Substitutions in an antibody Fv against a STAS-like domain-containing protein

Our target was a STAS-like domain-containing protein from Lactobacillales, with this sequence: MVIIDVKKEIDFVNNNDSGLELNKTIKSFFDKGQRVIVSFNGITEVSSSFVNSAFIELLNDYSFSYIRENLGFKNSNKQINELIKNRFTFEISNVHSY

We started from this antibody Fv, numbered sequentially along each of its VH and VL chains: VH: QVQLQESGPGLVKPSETLSLTCTVSGGSITGLDVSWGWIRQPPGKGLEWIGSIFALVLTSYNPSLKSRVTISVDTSKNQFSLKMNSMTAADTAVYYCARALLGLGGDEHPFLSLSIDYWGQGTLVTVSS VL: QSALTQPPSVSGAPGQRVAISCTGSSANIGAGNSVHWYQQLPRTAPKLLIYGNSKRPSGVPDRFSGSQSGTSASLVITGLQPEDEADYFCQSENPRLDIIVFGTGTKVTVL

Modelled complex:
């Protein structure tokens, strides 16, 4: 189990691709059989574009069941948690809809 | 306030198919952060999950029952249903419909989880010749 | 997957503390999956009592508390009351297998 500090990762990358970089890091740990916890310590809000590129795009490679077992979130708040939940559920319903 | 009510036959003959319907009131069945499911309890025994449907699209079934179970949703009637083929005496139980809500588990459990926050009253189904 | 193991029964006098264990394995509870608890009063449907290991829904008294450690979870009732006499079930998910697993159930008797 690995903890990723979002504020540290964003600061080190310092570019517009921060969500995509986090996605790649999460995938690399999943490929090693590691569960990942993402920490929002020092962060009070995130954009839907960040959530989409970092987390929602994991649905391209992993089932929602796998993501629920292997991806967690710490040091978060209600706004961030609701955004993540709503983006996952919306994407799941649309990918399987008519 | 969401309420769930099971309806269907109380008696089923061996080898026949059970059909149960759960009617949802006080809320819409079209919520995307919920799972609609069926749980049964044989008399004097514990709870057994049968299956559920998440976000109207993702079905999951108990592996021991999967070959004979189908769960479906009728959004126009605000209902979801259970069909279970090839009933035997071992399937005699109280059948509950239920709603589970998706949430984050909090500081002690940081993962996405489903907890059953509404249960129907239950309906007894007896399998007897 | 096997049911989660609970003691068949526990008992206590009014005002006392009782604890109910829910034992799984490294593959379920020990993997960090959430544990939920349900209270089933005689001849009624189960009711959500504790979710996410330790959270109480609105209307559940604070004498009910939950915790998880290692491969086990625990429900604690302090200040035991006659109305607490019921069956209690733990429940975990196994997201890898896409299944829900209930505990074997514990009857709480108030002496």
């Amino acid at each position: 189990m690995v903890i990723i500090d979002v504020k540290k990762e964003i600061d080190f990358v310092n570019n517009n691709d921060s969500g995509l970089e986090l996605n790649k890091t999460i995938k690399s740990f999943f490929d090693k059989g590691q569960r990942v916890i993402v920490s929002f310590n020092g962060i009070t809000e995130v954009s839907s574009s960040f959530v989409n590129s970092a987390f929602i795009e994991l649905l391209n490679d992993y089932s929602f069941s796998y993501i629920r077992e292997n991806l967690g979130f710490k040091n978060s708040n209600k706004q961030i948690n609701e955004l993540i939940k709503n983006r996952f559920t919306f994407e799941i319903s649309n990918v399987h809809s008519y | 306030q969401v309420q769930l009510q099971e309806s269907g036959p109380g008696l089923v003959k061996p080898s026949e198919t059970l059909s149960l319907t759960c009617t949802v009131s006080g809320g819409s069945i079209t919520g995307l952060d919920v799972s609609w499911g069926w749980i049964r309890q044989p008399p004097g025994k514990g709870l057994e999950w049968i299956g559920s449907i998440f976000a109207l699209v993702l079905t999951s079934y108990n592996p021991s029952l999967k070959s004979r179970v189908t769960i479906s949703v009728d959004t126009s009637k605000n209902q979801f249903s259970l069909k279970m083929n090839s009933m035997t005496a071992a399937d005699t139980a109280v059948y509950y419909c239920a709603r589970a809500l998706l949430g984050l588990g909090g500081d002690e459990h940081p993962f996405l989880s489903l907890s059953i926050d509404y249960w129907g009253q239950g309906t007894l189904v007896t399998v007897s010749s | 997957q096997s049911a989660l193991t609970q003691p068949p029964s526990v008992s206590g006098a009014p005002g006392q503390r009782v604890a109910i264990s829910c034992t799984g394995s490294s593959a379920n509870i020990g993997a960090g999956n959430s544990v939920h608890w349900y209270q089933q009063l005689p001849r009624t449907a189960p009711k959500l009592l504790i979710y996410g290991n330790s959270k109480r829904p609105s209307g559940v008294p604070d004498r009910f508390s939950g915790s998880q450690s290692g491969t086990s979870a625990s429900l604690v009732i302090t200040g035991l009351q006659p109305e607490d006499e019921a069956d209690y079930f733990c429940q975990s998910e196994n997201p890898r297998l896409d299944i829900i697993v209930f505990g074997t159930g514990t009857k709480v008797t108030v002496l």

Every structure and outcome I describe comes from prediction, and none from measurement.

The first candidate carried VH L58S, and its complex with the target was predicted to be far less tight than the starting one. In CDR-H2, the leucine had rested against the target's I92 and H96, whereas serine made no lasting contact. Serine is short and polar, so it probably left that partly nonpolar surface uncovered. The starting design remained the current lead.

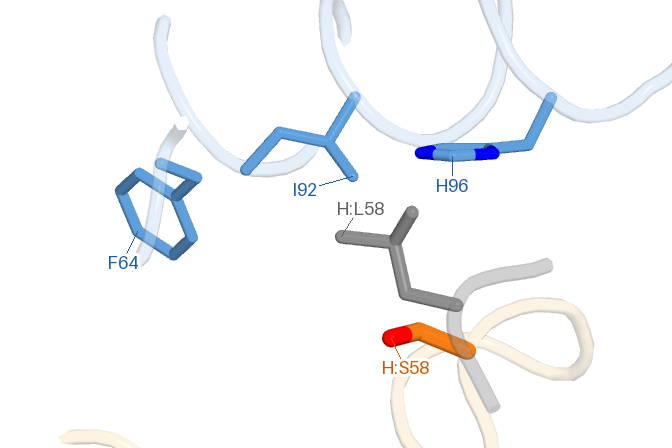
VH L58S is shown with the old side chain in gray, the new one in orange, and target residues F64, I92 and H96 in blue. Here and below, any dashes link polar atoms that lie close in one sampled model; only those that persist from model to model count as bonds in the text.

Introducing VH F111H into CDR-H3 decreased the predicted affinity. The phenylalanine had lain along the target's E69, N70, L71 and G72, and histidine traded that packing for a hydrogen bond to target R35. Nearby contacts shifted in both directions, and VL A31 lost its own backbone hydrogen bond to R35. My reading is that the polar contact was poor compensation for a broad hydrophobic ring. Phenylalanine stayed.

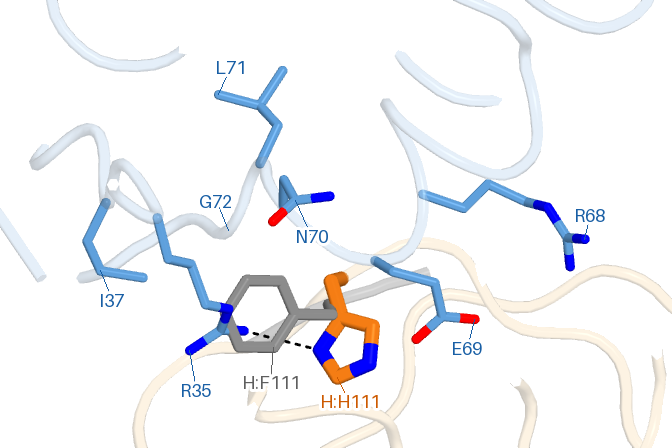
VH F111H is shown with target R35, I37 and the stretch from R68 to G72.

The interaction made by the VL E93Q candidate was predicted to lose strength against the current lead. This CDR-L3 glutamate had formed a salt bridge with target R68, which glutamine only grazed, and a few contacts elsewhere also changed. The two side chains are nearly the same size, so the missing negative charge is the likely explanation. Glutamate was retained.

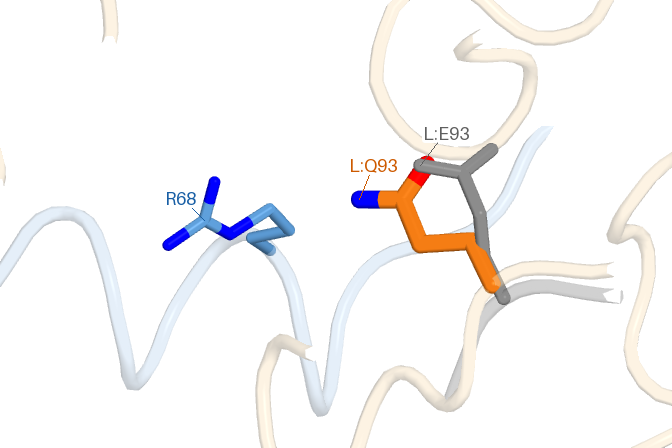
VL E93Q is shown beside target R68, with the old binder laid onto the new pose.

As a variant of the current lead, VH L32G was a stronger predicted binder. The CDR-H1 leucine had touched target S93, while glycine merely brushed T89. But consider the neighbours. VH F54 now packed against target T89, and VH D33 formed a hydrogen bond to it, although D33 also gave up its salt bridge with target K85 and came near the like-charged E82. Removing bulk, or freeing the backbone, may have let the loops settle better against this helix. This candidate became the current lead.

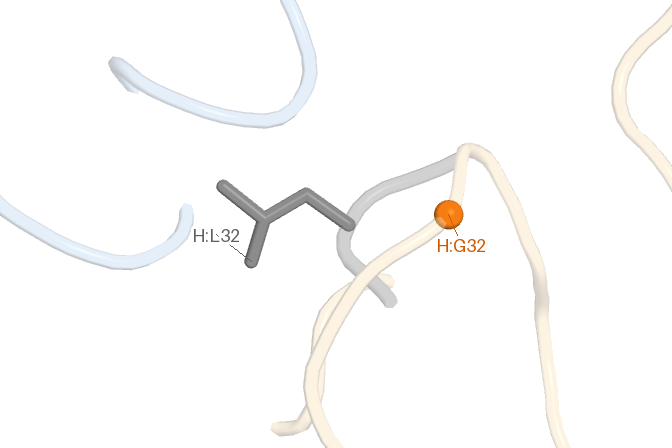
VH L32G is shown with the old binder laid onto the new pose and no target residue near enough to draw.

VH A55N was a large loss for predicted binding. The CDR-H2 alanine had sat against target S93, and asparagine instead made a hydrogen bond to the backbone of target T89. Meanwhile, VH D33 lost its bond to T89 and returned to its salt bridge with K85, reversing part of the rearrangement we just saw. A larger, polar side chain may fit poorly so close to the helix. Alanine was kept.

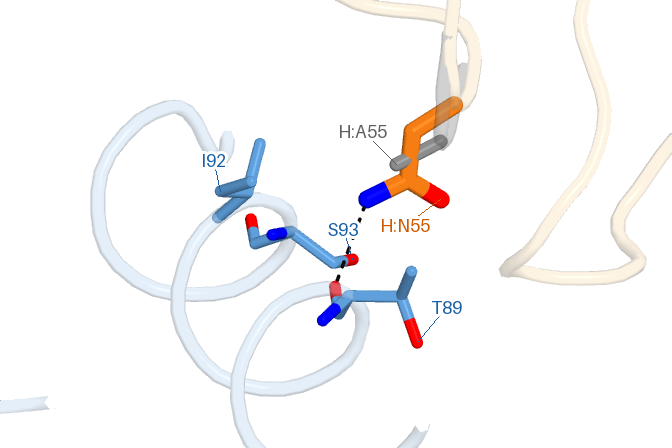
VH A55N is shown with target T89, I92 and S93.

Next came VH F54T + VH V57P, whose complex was predicted to be far less tight than the current lead's. VH F54 had packed against the target's F64, T89 and I92, and VH V57 against I92 and S93. The candidate could not be placed reliably on the target, so I cannot tell you its new contacts. Losing the aromatic ring could have hurt, as could constraining CDR-H2 with proline, but the effects cannot be separated. Neither substitution went forward.

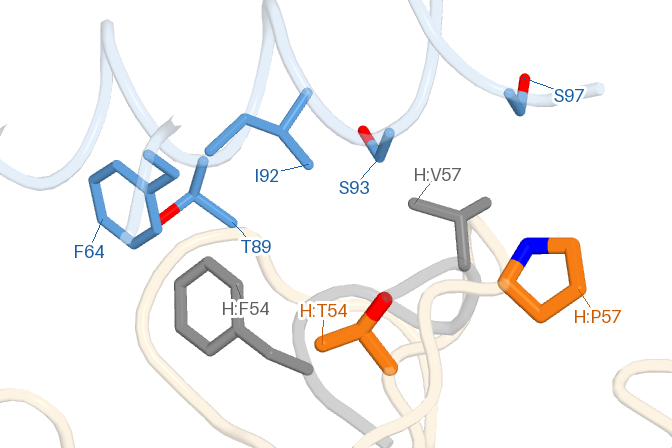
VH F54T + VH V57P is laid onto the earlier design's pose, with target F64, T89, I92, S93 and S97.

Introducing VH P110Q increased the predicted affinity. Proline had packed against the target's I37, G72, F73 and K74 and made a backbone-to-backbone hydrogen bond with F73, in a strand. Glutamine kept that bond but not the packing. Around it, VH H109 gained contact with target M1 and I37, and VH F111 with I37, while VH L104 let go of K85 and VH F111 of E69. Perhaps releasing proline's constraint helped the neighbours reach the strands. The current lead now carried VH L32G + VH P110Q.

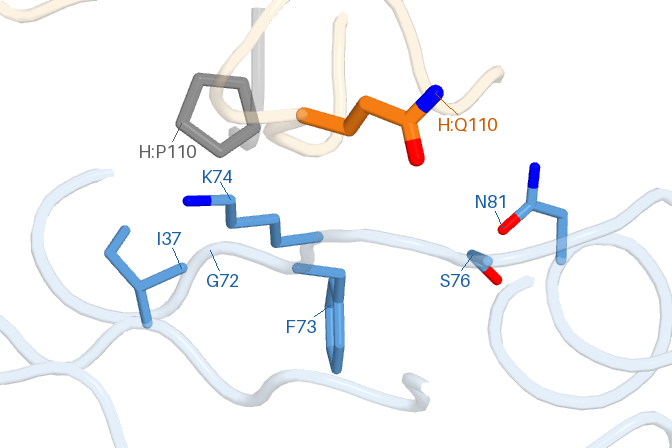
VH P110Q is shown with target I37, G72, F73, K74, S76 and N81.

With VH H109Y + VH L114F, the modelled interaction gained strength over the current lead. Tyrosine kept the histidine's contacts with target M1 and I37 and extended to I3 and K74. Phenylalanine lay against target R68, which the leucine had hardly reached. Larger aromatic rings plausibly suit both sites, since they can cover aliphatic side chains and lie against an arginine, although this comparison cannot divide the credit. Both substitutions joined the current lead.

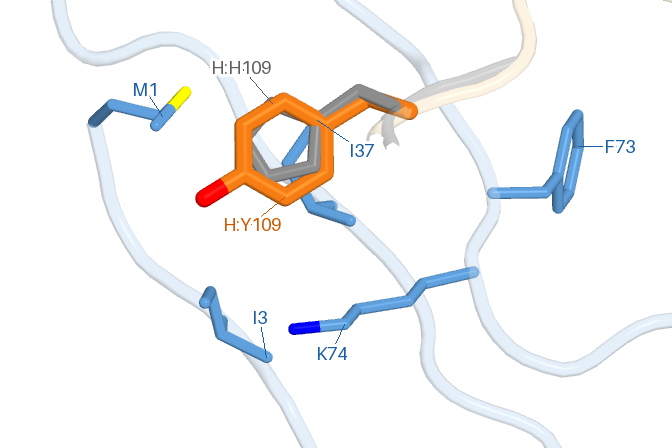
VH H109Y is shown with target M1, I3, I37, F73 and K74.

As a variant of that lead, VL P95L was predicted to be about equally effective. Leucine rested against the target's R68 and E69 just as proline had, and VH F111 regained contact with E69. Either nonpolar side chain seemed able to do this job, and the current lead kept its proline.

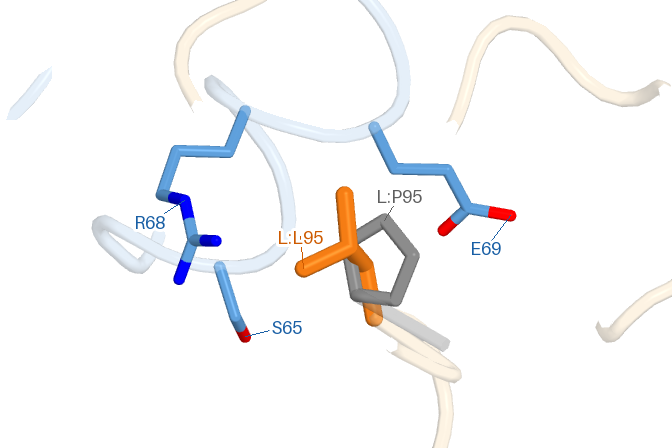
VL P95L is shown with target S65, R68 and E69.

VH Q110D + VH F111Y was a predicted loss for binding. Aspartate preserved the backbone hydrogen bond with target F73 and added packing against it. Tyrosine retained the phenylalanine's contacts with target I37, L71 and G72, but not with R35. Those modest changes do not clearly explain the result. Placing a charge or a hydroxyl at the interface may have carried a cost in shedding water, but we cannot single out either. Both substitutions were dropped.

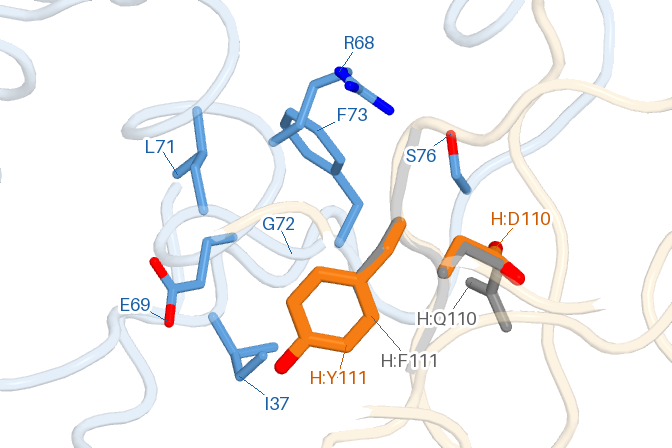
VH Q110D + VH F111Y is shown with target residues including I37, L71, G72 and F73.

The complex with the VH Y109G candidate was computed to be far less tight than the current lead's. Tyrosine had covered the target's M1, I3, I37 and K74, whereas glycine only skimmed I37, F73 and K74. At target S65, packing by VL D98 gave way to a backbone hydrogen bond from VL P95. Here position 109 changed alone, which suggests that its ring mattered a good deal, though glycine may also have loosened the loop. Tyrosine stayed.

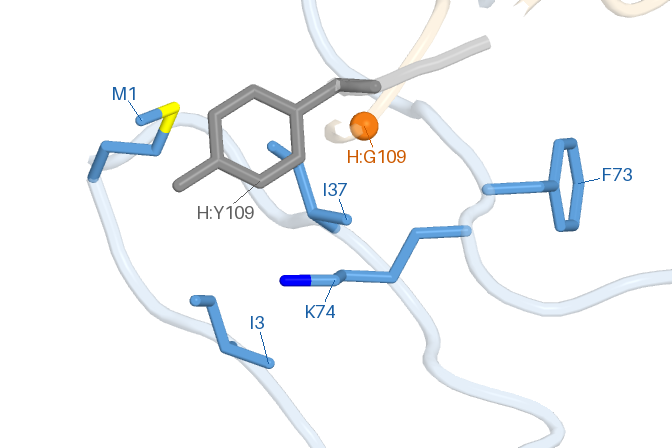
VH Y109G is shown with target M1, I3, I37, F73 and K74.

Introducing VL D98N into CDR-L3 left the predicted affinity about the same. Aspartate and asparagine both packed against target S65. Recall that the similar acid-to-amide substitution at VL E93 had removed a salt bridge. Here there was none to remove, which may be why the charge was dispensable. The current lead was unchanged.

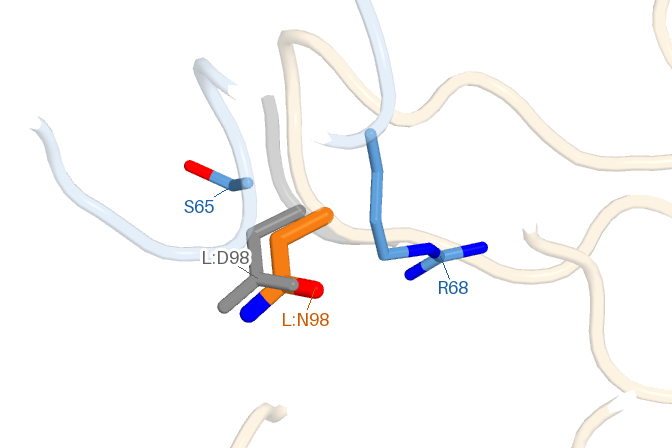
VL D98N is shown with target S65 and R68.

The interaction made by VH D33V + VH L104P was predicted to lose a great deal of strength. Valine still packed against the target's K85 and N86 and avoided the like-charge encounter with E82, but it could only touch T89 where aspartate had made a hydrogen bond. Proline kept the leucine's contact with target N81 and lost F73. Further along CDR-H3, VH L112 came away from target F64 and F88. The missing hydrogen bond, a reshaped loop, or both could be responsible, and neither substitution was kept.

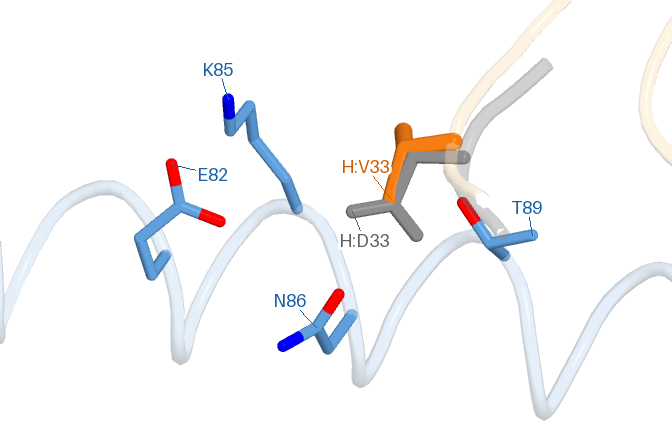
VH D33V is shown with target E82, K85, N86 and T89.

As a variant of the current lead, VH F111W + VL E93K was a far weaker predicted binder. The phenylalanine had contacted the target's R35, I37, L71 and G72, and the glutamate had paired with R68. No dependable arrangement of the new complex emerged, so any explanation is tentative. Lysine could repel R68, consistent with the earlier glutamine result, and tryptophan might be too bulky, but neither was tried alone. The current lead stood.

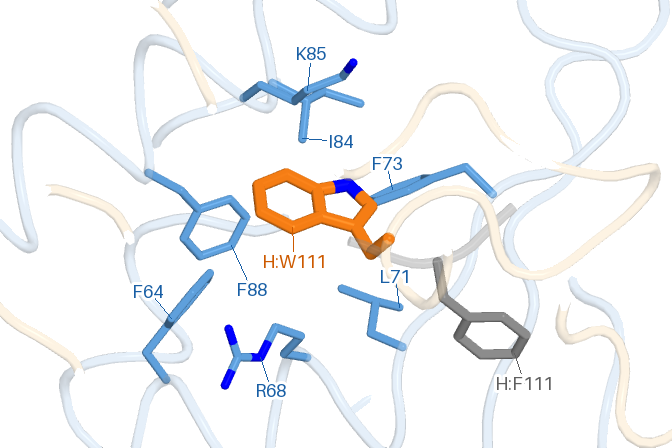
VH F111W is shown with target residues including F64, R68, L71, F73 and F88.

VH L58K was a loss for predicted binding. In the current lead, the leucine touched target F64 and I92, and lysine held only F64. Salt bridges appeared elsewhere, from VH D33 to target K85 and from VH E108 to target K74, but apparently did not make up the difference. Taken with the serine result, this suggests that position 58 needed a hydrophobic side chain reaching I92. Leucine remained.

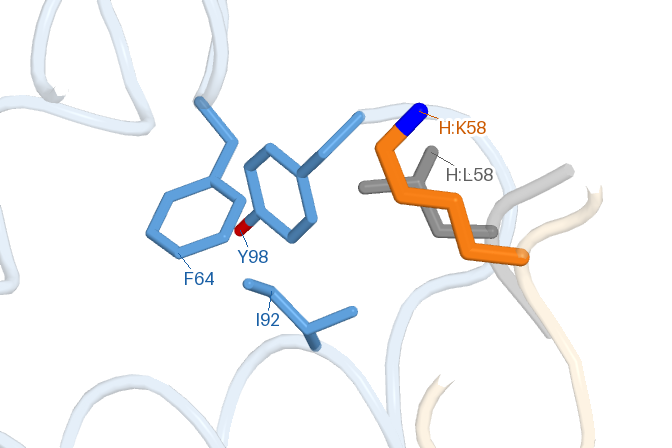
VH L58K is shown with target F64, I92 and Y98.

The best design overall therefore carried VH L32G + VH H109Y + VH P110Q + VH L114F, with VL unchanged. It was predicted to bind far better than the starting design, and its interface was modelled with confidence.

Here is its sequence: VH: QVQLQESGPGLVKPSETLSLTCTVSGGSITGGDVSWGWIRQPPGKGLEWIGSIFALVLTSYNPSLKSRVTISVDTSKNQFSLKMNSMTAADTAVYYCARALLGLGGDEYQFLSFSIDYWGQGTLVTVSS VL: QSALTQPPSVSGAPGQRVAISCTGSSANIGAGNSVHWYQQLPRTAPKLLIYGNSKRPSGVPDRFSGSQSGTSASLVITGLQPEDEADYFCQSENPRLDIIVFGTGTKVTVL

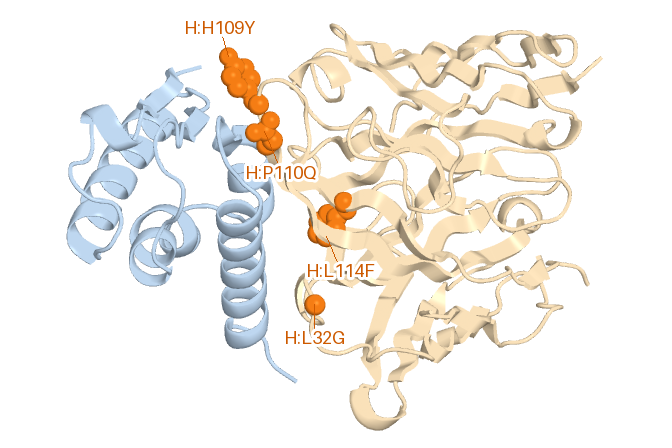
The whole final complex is shown with the target in pale blue, the binder in pale orange, and the side chains that differ from the start as orange spheres.

So what did this target want from a binder? Along its strands, the predictions favored aromatic rings from CDR-H3: tyrosine at VH 109 over target M1, I3, I37 and K74, and phenylalanine at VH 111 against R35, I37, L71 and G72. Between them, VH 110 supplied a backbone hydrogen bond to target F73, and glutamine did better there than proline. At target R68, they favored a negative charge at VL 93, with VH L112 and VH F114 packed alongside, although F114 was never tested alone.

On the helical surface around target F64, T89 and I92, the predictions favored a hydrophobic CDR-H2, with leucine at VH 58, a small alanine at VH 55, and the VH F54 and V57 pair intact. They also preferred glycine to leucine at VH 32. VL 95 and VL 98 each tolerated the one alternative tried.

The predictions argued against polar or charged replacements at VH 58, histidine at VH 111, removing the ring at VH 109 and neutralizing VL 93. They also disfavored both pairs of substitutions that put a new proline into a contacting loop. And a new hydrogen bond or salt bridge was no guarantee of better predicted binding when it came at the expense of close nonpolar packing.